Scientist: The target is a copper-binding protein from Pseudomonadota: MRLCHIAHAGLLTLMLPLSSLAAAHHGWSSYDARKTIEIEGSLKTLRWANPHGAATVRHDGRDWDVVLAPVARMEARGLTEAMMKPGGTVTLIGYPRTDGTAEMRIERVIVKGKAYELR

The starting nanobody, numbered sequentially along its chain, is: QVQLVESGGGSVQAGGSLRLSCVASGDTLSIKRYGWFRQAPGKEREGVAALNLKYDKTYYADSVKGRFTVSLDNAKNTVYLQMNSLKPEDTALYYCAADVFAFEDPGDPDLWHYWGQGTQVTVSA

The two are predicted to dock like this:
């Protein structure tokens, strides 16, 4: 676990040294495709826009950030913005980050009992 | 809505320093991260530095580590990029970015929603 502190009075931005080259590569921010998690709930926010959608959802006391698929892929698979808007229940199935933060990348969504594959 | 305005660009000789500023306005309380990107002619826009406010983390591209420092003044809604030991390879149009999602990957411009117009940095040999 890496801890960075921002102190209000000092404008202090960093207490820990920067991570090595491996932490700076795109792979450091990858998702654990060996694990899936399932979050059922109503989205708090939804960005239905290219290059891919984004959403937040409350789960287990945390706000999860979700990387959705490109809008064209979602619509081609029959998933619409109206189906995902806050007020209805959706099930999000996807891959958590390897570092344990509350972030997932979508694999599929279930809306009213129908699964939409988004890989 | 968020608006971002960069300033502080200019021309310096190699080895010099510049400090870029980015003033955020609008719905700034919703911002979860700030970033600096750059684009040299003929190249793709690349991530330079970022602050993730949800996780209290900073990120730097390998090419700028030890030379650049990102910081935030919350009272002024201003993010800074202090650039020291500048090299001709740092010549680029520098963009401020912000997002209301706290995605950890700082280097993918596709995961950033708000962008400034950019400020030019030119480093001569």
């Amino acid at each position: 676990m890496r801890l960075c502190h921002i102190a209000h009075a000092g404008l202090l931005t960093l207490m820990l040294p920067l991570s090595s080259l491996a932490a700076a590569h795109h792979g450091w921010s990858s998702y654990d495709a060996r694990k899936t998690i399932e979050i059922e709930g109503s989205l708090k926010t939804l960005r239905w826009a290219n290059p891919h959608g984004a959403a937040t959802v409350r789960h287990d006391g945390r706000d999860w950030d979700v990387v959705l698929a490109p809008v064209a892929r979602m619509e081609a698979r029959g998933l619409t913005e109206a189906m995902m808007k806050p007020g209805g229940t959706v099930t999000l199935i996807g891959y958590p980050r390897t570092d344990g933060t509350a972030e997932m990348r979508i694999e599929r969504v279930i809306v009213k009992g129908k699964a939409y594959e988004l890989r | 809505q968020v608006q971002l305005v960069e300033s502080g660009g200019g021309s310096v000789q190699a080895g010099g320093s510049l400090r870029l500023s980015c003033v955020a306005s609008g719905d700034t309380l919703s911002i979860k991260r700030y970033g600096w990107f750059r684009q040299a002619p003929g190249k793709e826009r690349e991530g330079v530095a970022a602050l993730n406010l949800k996780y209290d983390k900073t990120y730097y591209a390998d090419s700028v580590k030890g030379r650049f420092t990102v910081s935030l003044d919350n009272a002024k809604n201003t993010v800074y990029l202090q650039m020291n030991s500048l090299k001709p390879e740092d010549t680029a149009l520098y963009y401020c970015a912000a997002d209301v999602f706290a995605f950890e990957d700082p280097g993918d411009p596709d995961l950033w929603h708000y962008w400034g117009q950019g400020t030019q940095v030119t480093v001569s040999a």

Colleague: All structures and outcomes here come from computation, and none has been measured by experiment.

Scientist: After D99A in the binder's CDR3, how well does it bind?

Colleague: Probably far less well than before. The aspartate forms a salt bridge with the target's R47. Alanine has no charge to offer that arginine, and the variant has no reliable predicted placement. The starting sequence remains the working design.

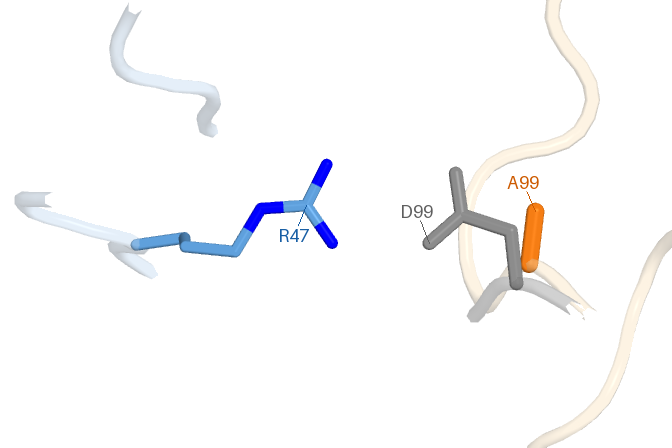
D99A laid onto the earlier pose near target R47, with the old side chain gray, the new one orange and target residues blue. In every panel, a dashed line is a polar contact in that particular model; the description keeps to bonds found in a majority of the models.

Scientist: Would V100T, next door, hurt the binder's grip?

Colleague: No, it is predicted to improve it, so V100T joins the working design. Valine has no consistent target contact, while threonine just grazes the target's R47 as the binder repositions. A hydroxyl may suit that charged neighborhood better than a methyl, though so faint a contact explains little.

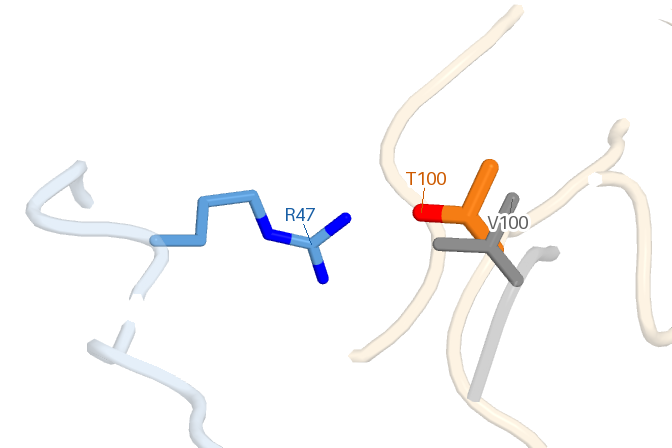
V100T beside target R47.

Scientist: Describe how the W112Y variant binds compared with the working design.

Colleague: It is expected to bind more weakly. Neither ring at this CDR3 position keeps in contact with the target, so the contacts don't explain the loss. Tryptophan may help support the loop, and it stays.

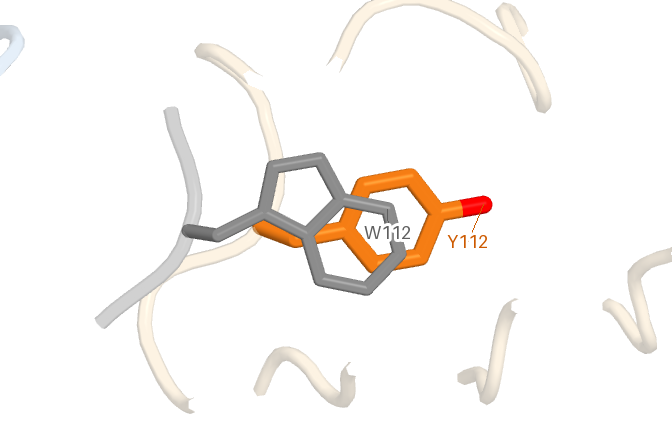
W112Y, with no target residue near enough to draw.

Scientist: How would you classify the effect of P106D in CDR3 on binding?

Colleague: Decreased, by prediction. Proline makes no lasting target contact. Aspartate forms a salt bridge with the target's R105, and in the altered pose the binder's E104 gains another with the target's R97. Proline restricts the backbone, so losing it may cost more than those pairs return. We keep P106.

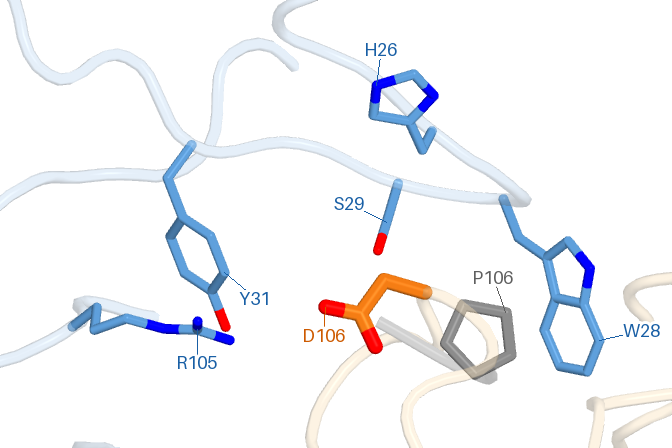
P106D, with the old binder laid onto the new pose, near target H26, W28, S29, Y31 and R105.

Scientist: With Y55W in CDR2, how well does the nanobody bind?

Colleague: Probably much less well, so tyrosine stays. Both rings rest against the target's T101, but the binder sits differently with tryptophan. The bulkier ring may be awkward to accommodate there, even though the contact survives.

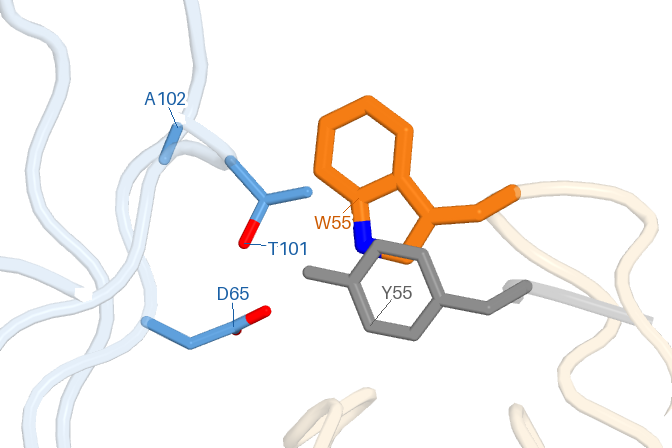
Y55W near target D65, T101 and A102.

Scientist: Would its neighbor's substitution, K54E, weaken the hold on the target?

Colleague: Yes, the prediction is a large loss, and it is not kept. Lysine hydrogen bonds to the backbone of the target's D63 and forms a salt bridge with its D65. Glutamate would face that acidic patch with a like charge, which plausibly explains why no dependable binding arrangement emerges.

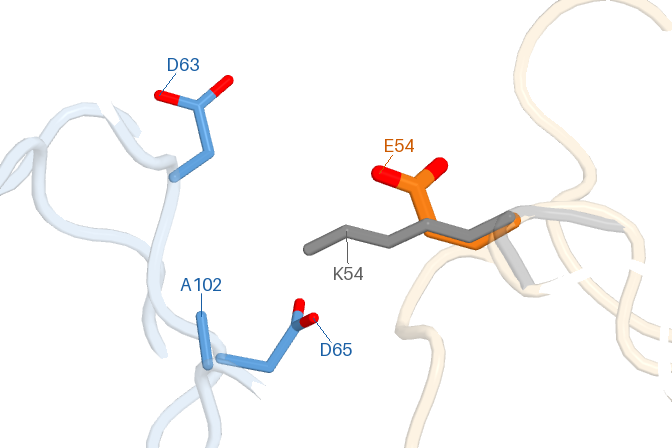
K54E laid onto the earlier pose near target D63, D65 and A102.

Scientist: How does L111M in CDR3 compare with the working design?

Colleague: It should bind about as well, going by the prediction. Leucine lies against the target's V67, whereas methionine meets its H52 in an adjusted pose. One hydrophobic contact seems to stand in for another. With nothing gained, leucine stays.

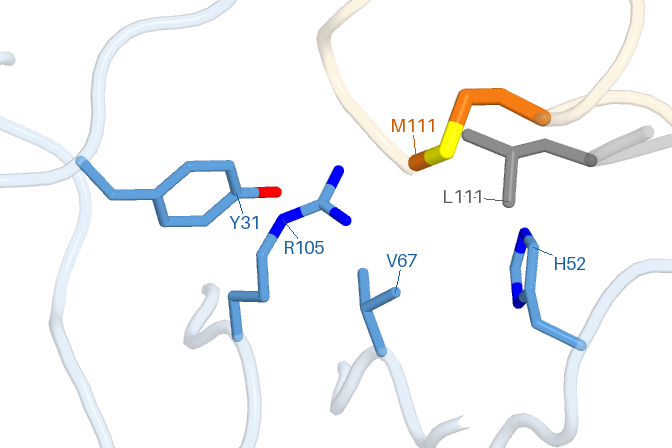
L111M among target Y31, H52, V67 and R105.

Scientist: Is binding increased, decreased or unchanged by F101D in CDR3?

Colleague: Greatly decreased, as modelled. The phenylalanine covers the target's R47, A54, A55 and T56, all on strands. With aspartate, the binder finds no convincing position. An acid might seem a good partner for R47, but it is probably too small and polar to replace a ring across that surface. F101 is retained.

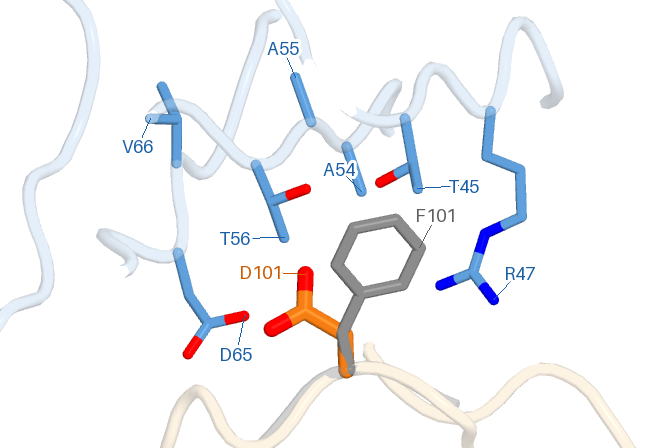
F101D laid onto the earlier pose near target T45, R47, A54, A55, T56, D65 and V66.

Scientist: After D99T in the binder, how does binding look?

Colleague: Probably far weaker, so aspartate stays. Threonine is polar but neutral and cannot reproduce the salt bridge with the target's R47. As with alanine, the complex cannot be placed with confidence, suggesting that polarity alone is not enough.

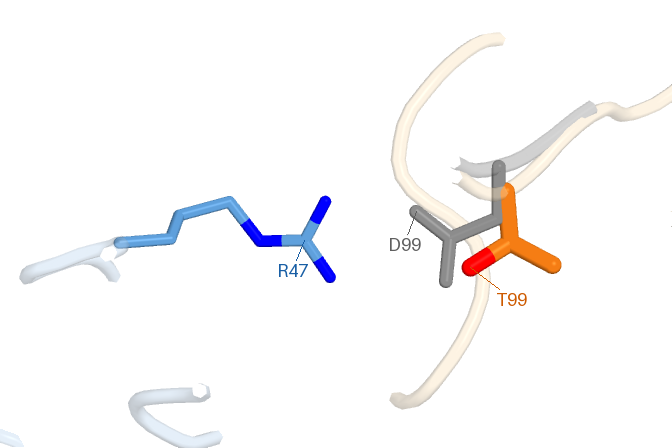
D99T laid onto the earlier pose near target R47.

Scientist: Would Y55Q loosen the binder's grip?

Colleague: Yes, it is expected to weaken binding, though less severely than tryptophan did. Tyrosine sits against the target's T101, while glutamine only brushes it and the binder moves. Together, the two variants suggest that tyrosine's size and shape suit this spot, and we keep it.

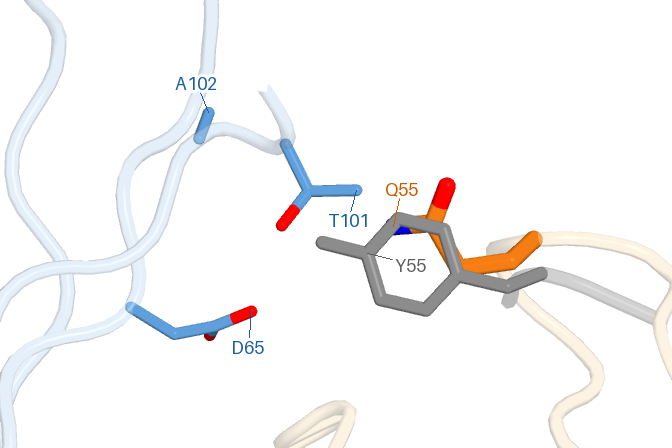
Y55Q near target D65, T101 and A102.

Scientist: Describe how P106M binds relative to the working design.

Colleague: More weakly, in the prediction. The binder resettles and methionine reaches the target's W28, where proline had no regular partner. Both a charged and a hydrophobic replacement have now added contacts yet fared worse, consistent with proline shaping the loop. It stays.

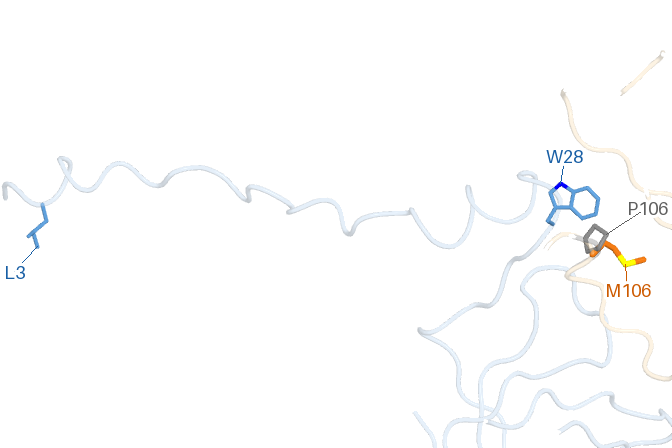
P106M near target L3 and W28.

Scientist: How would you classify D108G in CDR3?

Colleague: Predicted binding is sharply decreased, and we keep D108. The aspartate has no persistent target contact, yet the glycine variant yields no trustworthy pose. No lost contact accounts for that, although glycine could make the loop too flexible.

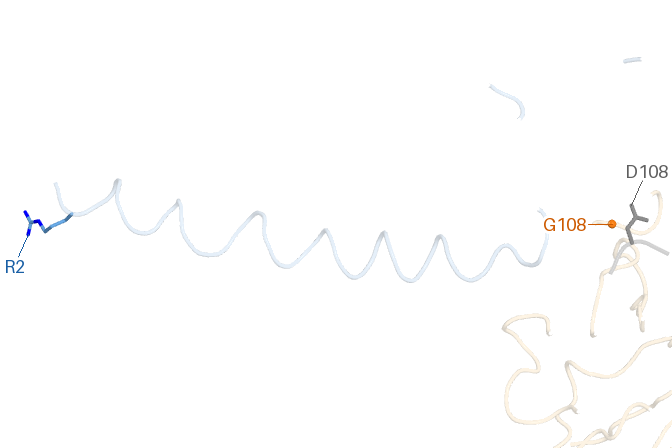
D108G near target R2.

Scientist: After H113F in CDR3, how well does this binder bind?

Colleague: Probably better than before, and H113F joins V100T in the working design. Histidine lies against the target's R47. Phenylalanine keeps that contact and, as the pose adjusts, also reaches the target's A49. The larger, less polar ring likely suits both arginine's flat side and alanine's methyl group.

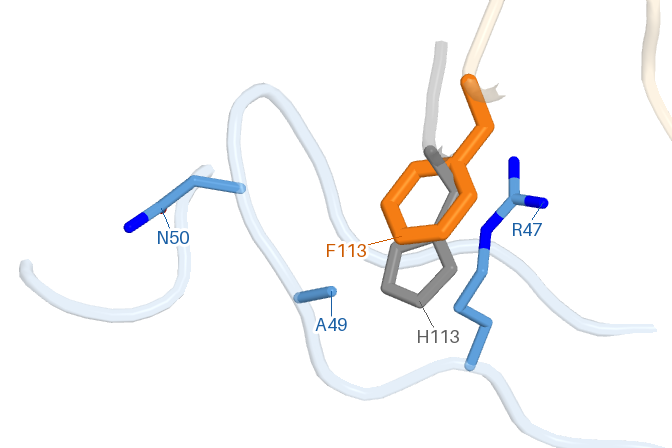
H113F near target R47, A49 and N50.

Scientist: Would F103H, also in CDR3, hurt the interaction?

Colleague: Yes, severely, according to the model. This phenylalanine nestles among the target's A54, D65, V66, V67 and E103, while the histidine variant has no well-defined placement. Despite the two acids, the alanine and valines probably call for a nonpolar ring. F103 stays.

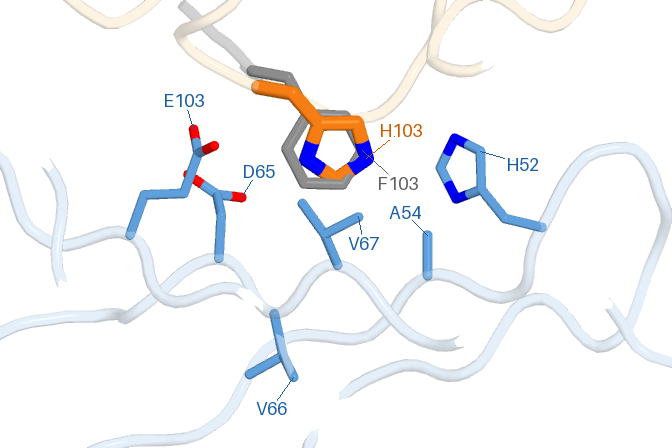
F103H near target H52, A54, D65, V66, V67 and E103.

Scientist: How does the binder with D99G compare with the working design?

Colleague: It is predicted to bind far more weakly. Glycine loses the salt bridge to the target's R47 and has no stable contact of its own. In the rearranged complex, the binder's A102 makes a backbone hydrogen bond to the target's D65, and its F113 trades the target's A49 for A54. These apparently cannot make up for the missing charge, so D99 stays.

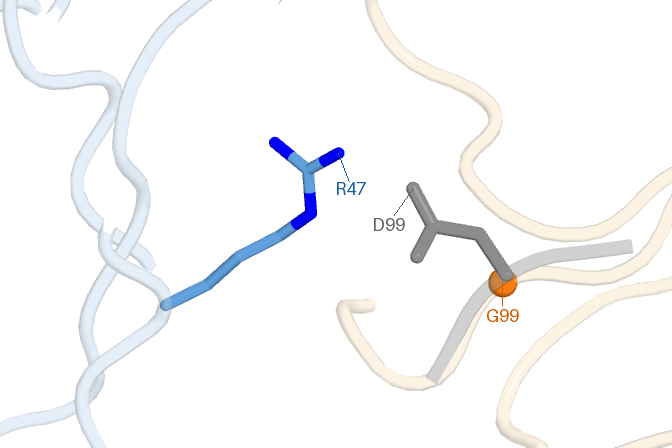
D99G near target R47.

Scientist: On the working design with F113, does W112Y leave binding increased, decreased or unchanged?

Colleague: Decreased in the prediction, this time by a large margin. Again neither ring holds a target contact, but the binder moves and its L111 loses touch with the target's V67. That fits the idea that tryptophan helps position its neighbors, and it is retained.

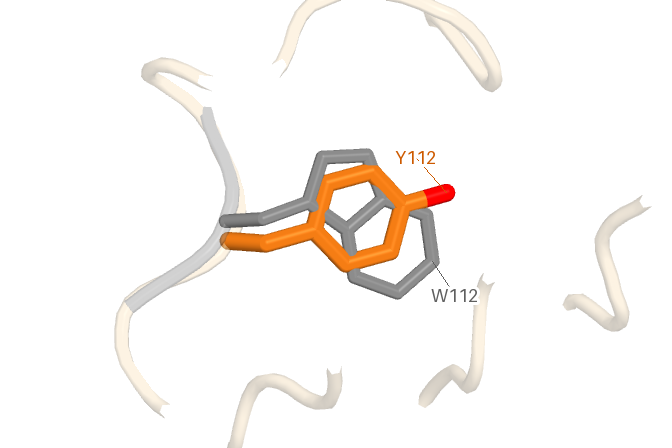
W112Y, with the old binder laid onto the new pose and no target residue near enough to draw.

Scientist: After F113Q, how well does the nanobody bind?

Colleague: Probably far less well, so phenylalanine stays. Glutamine still lies along the target's R47 and even hydrogen bonds to it, but the pose changes and the contact with the target's A49 is gone. Broad nonpolar coverage seems to be worth more here than a hydrogen bond.

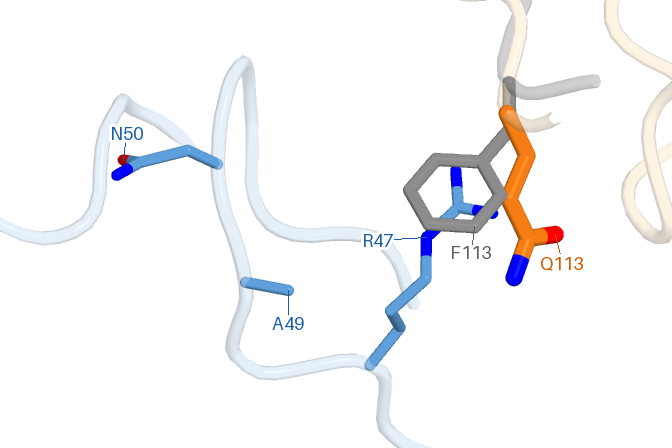
F113Q near target R47, A49 and N50.

Scientist: Which design is best overall?

Colleague: V100T/H113F is predicted to bind far better than the start, with moderate confidence in its modelled interface. Its sequence is: QVQLVESGGGSVQAGGSLRLSCVASGDTLSIKRYGWFRQAPGKEREGVAALNLKYDKTYYADSVKGRFTVSLDNAKNTVYLQMNSLKPEDTALYYCAADTFAFEDPGDPDLWFYWGQGTQVTVSA

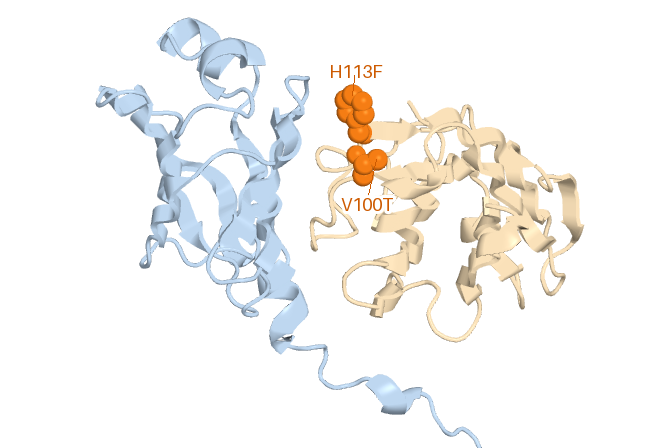
The whole final complex, with the target pale blue, the binder pale orange and the side chains that differ from the start as orange spheres.

Scientist: So what does this target want from a binder?

Colleague: The predictions favor surrounding the target's R47 with an acid at binder position 99, phenylalanines at 101 and 113, and threonine rather than valine at 100. They favor another phenylalanine at 103, against the target's strand residues around V66 and V67. In CDR2, they prefer a positive charge at 54 for the target's D63 and D65, and tyrosine at 55 against its T101. Binder position 111 accepts either leucine or methionine.

They argue against neutralizing the binder's D99, reversing the charge of its K54, or exchanging its phenylalanines for polar side chains. They also favor leaving the binder's P106, D108 and W112 alone, since residues with no consistent target contact may still hold CDR3 in shape. An extra salt bridge or hydrogen bond does not by itself make predicted binding stronger.